Q: What stands out at this site on YaaA, an S4 domain-containing protein from Lactobacillales?

A: A phenylalanine on a strand, flanked by acidic residues and close to the target's N-terminal loop. The structures and binding effects discussed here are model predictions, not experimental findings.

Q: The target sequence is: MEEPVIVYNDQPFITVGQLLKEEGIIPTGGAAKWFLSENEVFVNGEQDQRRGRKLYTDDFVEVPGFGSYVIKDK

The starting nanobody is: QVQLVEYGGGSVQAGGYLRLSCVASGSISSFVLMGWYRQAPGKERELVASIIYDGGTKYADSVKGRFTISRDNAKNTVYLQMNSLKPEDTAVYYCAAIPYRGFGVQYWGQGTQVTVSS

Computed backbone of the complex, before any changes:
């Protein structure tokens, strides 16, 4: 069984773009729009391609080809 | 390889309650996420509630404080307790599941009708 990577957050939220950068999927935040134009992202099972999508505690994010992630309080 | 079957739908008056259940059967016995979606006539399907592998839950703003999702892993069953029902909750409710190593919802139930009359 392959559990999601836990992403700890001590801010009110983390955006999809920030998640991609923090997990090393993209090298800089500026790359998020390009990445999202080429790759699907799912939040709680629904596709969401917005770099600014806010993610809160217990949000589940899937990035095909890279991994799955769950947001937790720090 | 997985079937999801919903139970507990029906008609109630506003202010009433219903409890939905969804039983998963088949070759997969665990899911990273299970949840409930609903679709009213003429509207897009929307997420109502989800529960992830470690028990964390999320709710649509329109149902927070009124609906509670829970699960029983031993029975491969997810529940939705719906309290303080409103006519706006009238919809077909679908069970949904994401297996480990899936992307997006991979399994859907056939749906159960919930009708709330004023």
């Amino acid at each position: 069984m392959e559990e999601p990577v836990i992403v700890y957050n001590d801010q009110p939220f983390i955006t999809v773009g920030q998640l991609l950068k923090e997990e090393g999927i993209i090298p800089t935040g500026g790359a998020a729009k390009w990445f999202l134009s080429e790759n699907e992202v799912f939040v709680n099972g629904e596709q969401d391609q917005r770099r600014g999508r806010k993610l809160y505690t217990d949000d589940f994010v899937e990035v095909p080809g890279f991994g799955s992630y769950v947001i937790k309080d720090k | 390889q997985v079937q999801l079957v919903e139970y507990g739908g029906g008609s109630v008056q506003a202010g009433g309650y219903l409890r939905l259940s969804c039983v998963a059967s088949g070759s997969i016995s665990s899911f990273v996420l299970m949840g409930w979606y609903r679709q009213a006539p003429g509207k897009e399907r929307e997420l109502v509630a989800s529960i992830i592998y470690d028990g964390g839950t999320k709710y649509a703003d329109s149902v927070k404080g009124r609906f509670t999702i829970s699960r029983d892993n031993a029975k491969n069953t997810v529940y939705l307790q719906m309290n303080s029902l409103k006519p706006e909750d009238t919809a077909v409710y679908y069970c949904a599941a994401i297996p480990y190593r899936g992307f997006g919802v991979q399994y859907w139930g056939q749906g159960t009708q919930v009708t709330v009359s004023s």

How do they meet?

A: Numbering runs sequentially along each chain, without an antibody scheme. That target phenylalanine, Phe60, lies against the binder's Val32, Leu33 and Ile98. CDR2 faces target residues 57 to 59, Val70 and Lys72, while CDR3 reaches the N-terminus and the region around Glu62. Each variant carries binder replacements and is compared with the parent, the best design so far.

Q: With Y100Q in CDR3, would the binder hold the target more firmly?

A: No, less firmly, by prediction. Tyrosine lies along the target's Met1, Glu2 and Glu3, whereas glutamine hydrogen-bonds to the Glu2 backbone. That bond probably cannot make up for the ring's broad surface.

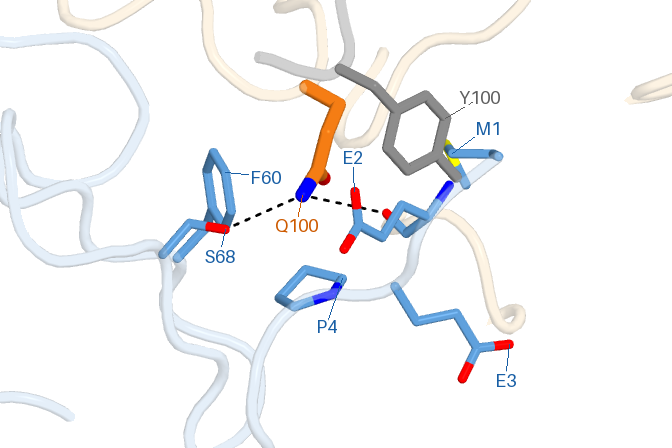
Y100Q beside the target's Met1, Glu2 and Glu3, with the old side chain gray, the new one orange and target residues blue. Dashes in these pictures mark polar contacts in a single prediction; the discussion ignores those that don't recur across predictions.

Q: Is the Y53E variant, in CDR2, predicted to strengthen or weaken binding?

A: Weaken it. Tyrosine covers the target's Glu3, Pro4 and Val70, but glutamate finds no lasting contact. A negative charge seems ill-suited to a partly nonpolar patch beside another acid.

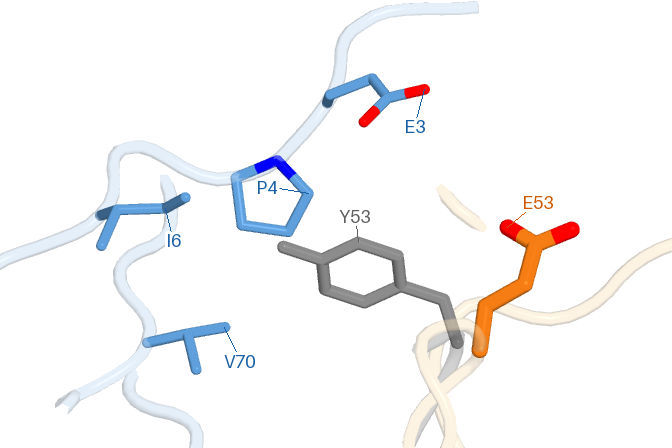
Y53E near the target's Glu3, Pro4 and Val70.

Q: What is your estimate for I52T, next door?

A: It weakens binding, by this estimate. Isoleucine rests against the target's Asp58, which the smaller, more polar threonine only grazes. Lost packing is a likely cause.

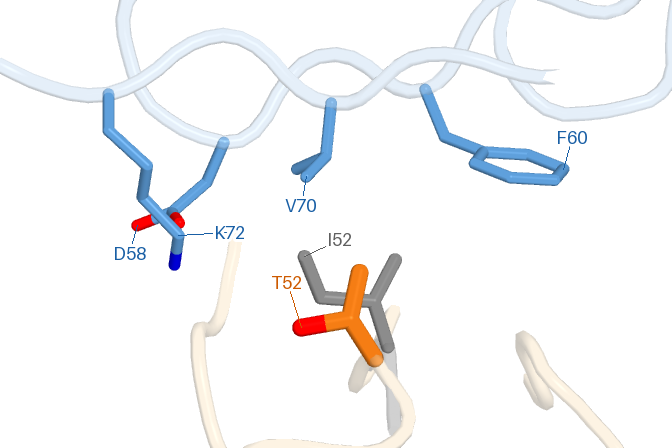
I52T near the target's Asp58 and Phe60.

Q: Is the I52L variant a weaker or stronger partner?

A: Stronger, the model suggests, and it becomes the parent. Leucine keeps the target's Asp58 and also reaches Phe60. It branches farther from the backbone than isoleucine or threonine, which may fit this space better.

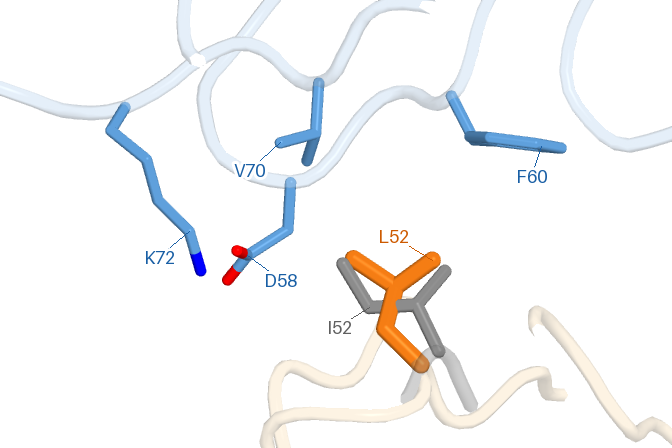
I52L near the target's Asp58 and Phe60.

Q: After D54W in CDR2, does the binder bind more or less avidly?

A: Less avidly, as modelled. Aspartate forms a salt bridge with the target's Lys72, despite sitting near the like-charged Asp58. Tryptophan gives this up to meet Met1, Glu3 and Pro4, and the binder shifts position. Either change could be the cost.

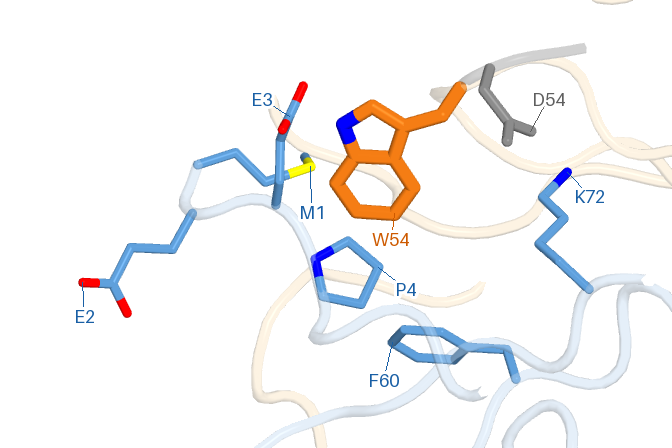
D54W with the target's Met1, Glu3, Pro4 and Lys72.

Q: Would Y53W together with R101S give a firmer hold?

A: Yes, a firmer one is predicted, and both are carried forward. In this parent, Tyr53 touches the target's Glu3 and Pro4; tryptophan adds Val70. Neither arginine nor serine at CDR3 position 101 keeps a steady contact. The larger ring is a plausible explanation, but neither replacement is isolated.

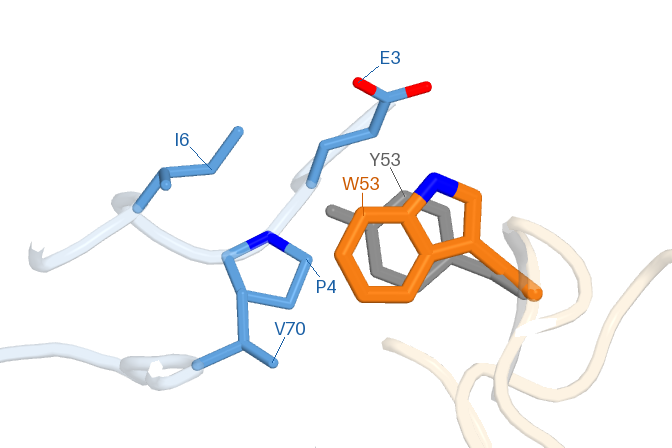
Y53W near the target's Glu3, Pro4 and Val70.

Q: Is Y100N with V105P, both in CDR3, predicted to strengthen or weaken binding?

A: Weaken it greatly. Position 100 trades the target's Glu2 for Met1. Valine's backbone hydrogen-bonds to the target's Gly45, whereas proline, which has no amide hydrogen, loses that bond and rests on Phe42. The missing ring and the missing bond may both matter.

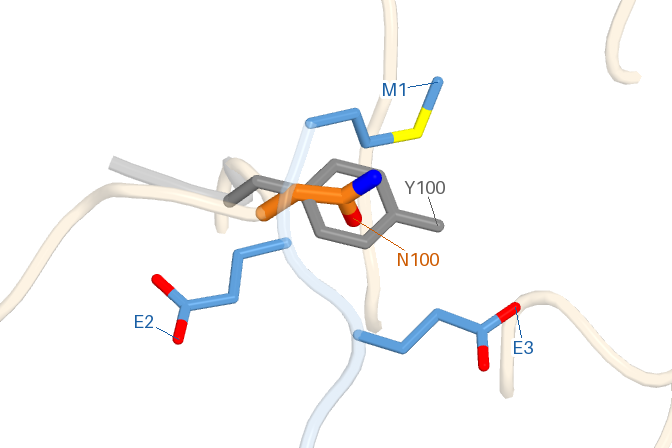
Y100N beside the target's Met1, Glu2 and Glu3.

Q: Would you estimate that V32T, in CDR1, strengthens, weakens or preserves binding?

A: It weakens it sharply, by this estimate. Valine touches the target's Pro4 and Phe60, while threonine keeps only Phe60. Their shapes are similar, so the likely problem is a hydroxyl in a nonpolar spot.

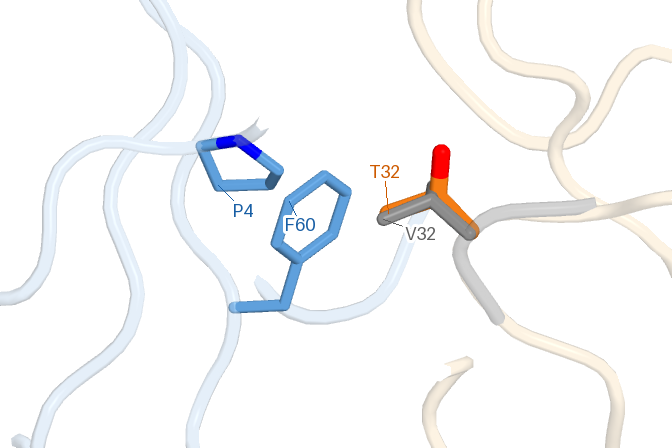
V32T with the target's Pro4 and Phe60.

Q: Do W53F and Y100L make a weaker or stronger partner?

A: A much weaker one, in the prediction. Phenylalanine retains the target's Pro4 but loses Glu3 and Val70. Leucine merely brushes the N-terminal loop, where tyrosine lies against Glu2. Both cover less surface, though their shares of the loss are unknown.

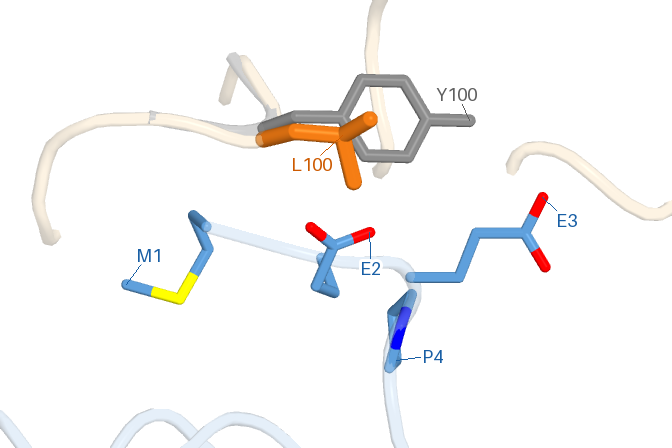
Y100L beside the target's Met1, Glu2, Glu3 and Pro4.

Q: After W53M and Y100R, is binding more or less avid?

A: Far less avid, as computed. Methionine gives up tryptophan's patch and only skims the target's Glu3. Arginine leaves Glu2, touches Met1 and forms a salt bridge with Glu3. That charge pairing apparently cannot offset losing both aromatics.

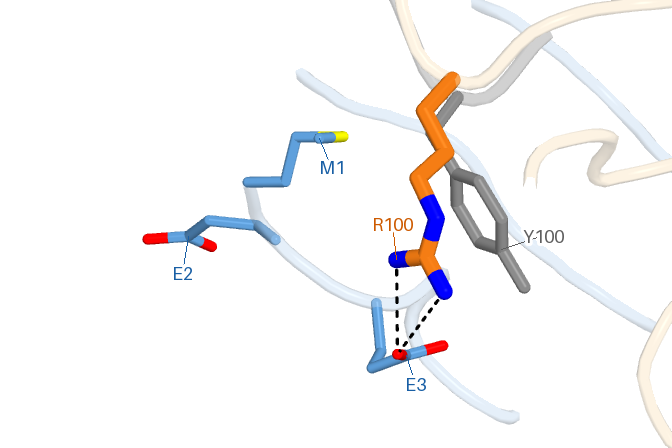
Y100R beside the target's Met1, Glu2 and Glu3.

Q: Would Y100F tighten the hold?

A: No, the predicted hold is about the same, and the parent keeps tyrosine. Phenylalanine spreads from the target's Met1 to Pro4, where tyrosine mainly meets Glu2. This suggests the ring matters more than its hydroxyl.

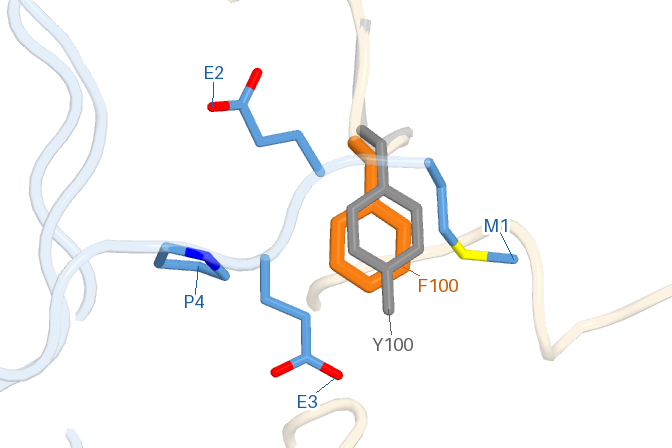
Y100F beside the target's Met1, Glu2, Glu3 and Pro4.

Q: Is G56T, in CDR2, predicted to strengthen or weaken binding?

A: Weaken it. Glycine hardly meets the target's Asp58; threonine presses against it and hydrogen-bonds to Lys72. However, binder Leu52 moves off Asp58 toward Phe60 and Val70, and binder Trp53 loses Glu3. The added side chain may disturb the loop's fit.

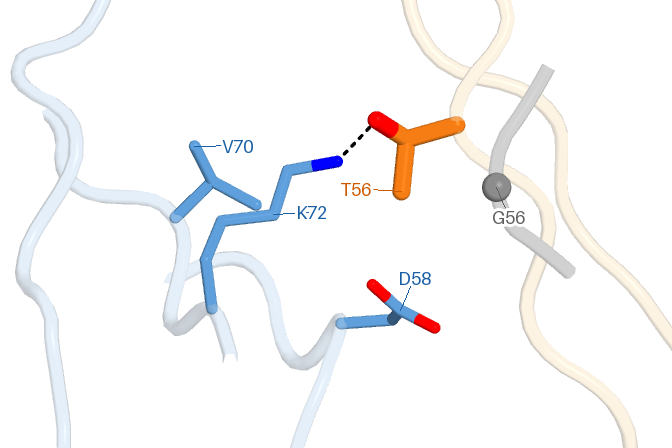
G56T near the target's Asp58 and Lys72.

Q: What is your estimate for L52I, which restores the starting residue?

A: Much weaker binding, by this estimate. Both side chains touch the target's Asp58, so the contacts do not explain the drop. It does agree with the earlier preference for leucine.

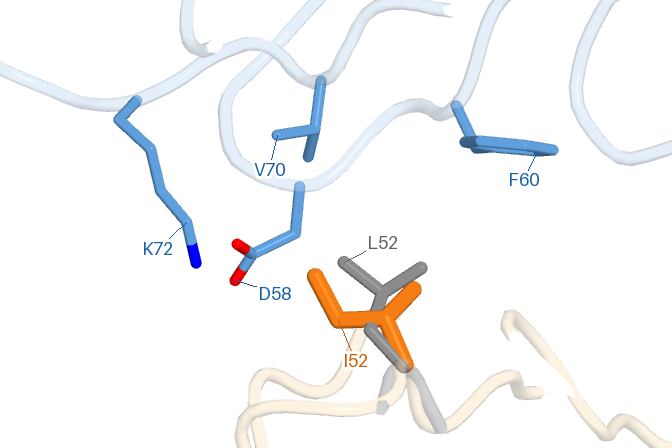
L52I near the target's Asp58, Phe60 and Val70.

Q: Is the K58Y variant, in CDR2, a weaker or stronger partner?

A: Weaker, the model suggests. Lysine lies along the target's Asp58 and Asp59 and forms a salt bridge with the latter. Tyrosine only brushes Asn44 and Asp59. This acidic stretch seems to prefer a positive charge.

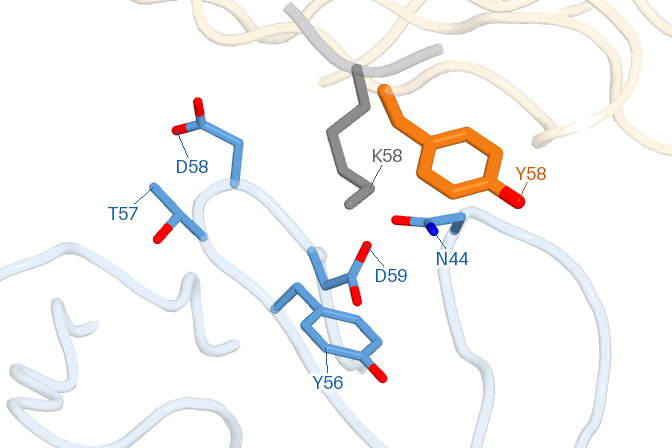
K58Y near the target's Asn44, Asp58 and Asp59.

Q: After L33S in CDR1 and L52F, does the binder bind more or less avidly?

A: Far less avidly, by prediction. Leu33 touches the target's Phe60, but serine makes no stable contact. Phenylalanine at 52 meets Phe60 instead of Asp58, and binder Asp54 loses its salt bridge to the target's Lys72. Either replacement could be responsible.

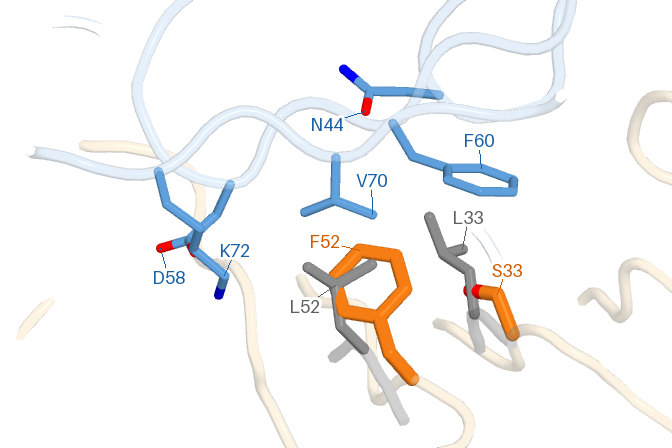
L33S and L52F near the target's Asn44, Asp58, Phe60 and Lys72.

Q: With G102L in CDR3, would the binder hold on more firmly?

A: Yes, more firmly, as modelled, and the replacement is kept. Glycine and leucine both scarcely reach the target's Glu62, so direct contact does not explain it. Elsewhere, binder Leu33 and Ile98 gain the target's Asn44 and binder Leu52 gains Val70, while framework contacts with Asn44 and Glu46 disappear. Leucine may act by restricting the loop's shape.

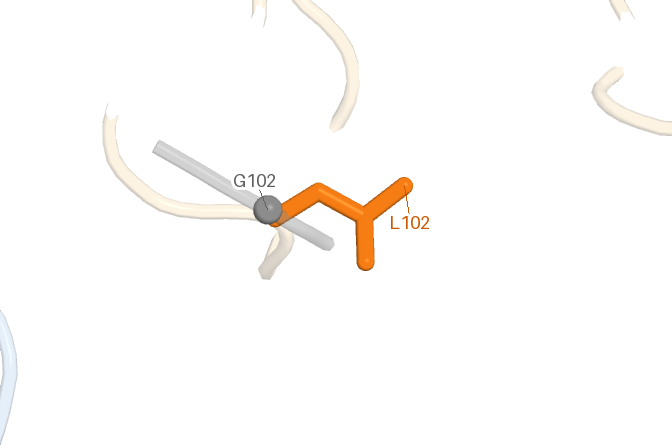
G102L, with no target residue close enough to be drawn.

Q: Which design is best overall?

A: The one carrying I52L, Y53W, R101S and G102L. Its interface is confidently modelled, and it is predicted to bind far better than the start.

Its sequence is: QVQLVEYGGGSVQAGGYLRLSCVASGSISSFVLMGWYRQAPGKERELVASILWDGGTKYADSVKGRFTISRDNAKNTVYLQMNSLKPEDTAVYYCAAIPYSLFGVQYWGQGTQVTVSS

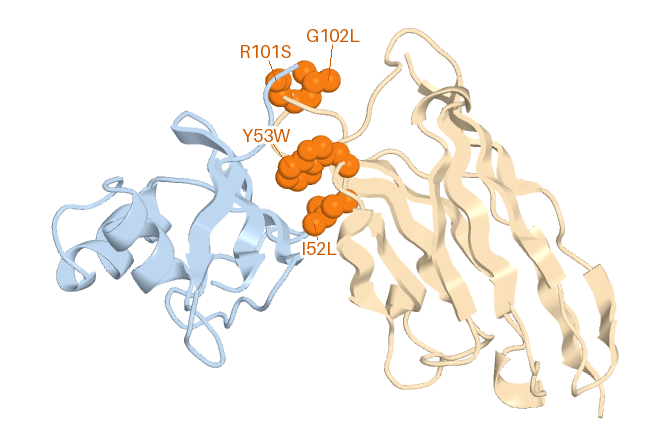
The final complex, with the target pale blue, the binder pale orange and side chains that differ from the start as orange spheres.

Q: What does this target want from a binder?

A: The predictions favor nonpolar packing around the target's Pro4 and Phe60, with charge pairing alongside. In the binder, that means valine at 32 against both residues, supported by Leu33 and Ile98, and leucine at 52 against the target's Asp58 and Val70. Position 53 favors a large aromatic over the target's Glu3, Pro4 and Val70, and position 100 favors tyrosine or phenylalanine along the N-terminus. Binder Asp54 and Lys58 pair with the target's Lys72 and Asp59, respectively. Glycine suits binder position 56, and leucine suits 102.

The predictions argue against a hydroxyl at 32, isoleucine or threonine at 52, an acid at 53, losing the ring at 100, or exchanging either CDR2 salt bridge for an aromatic.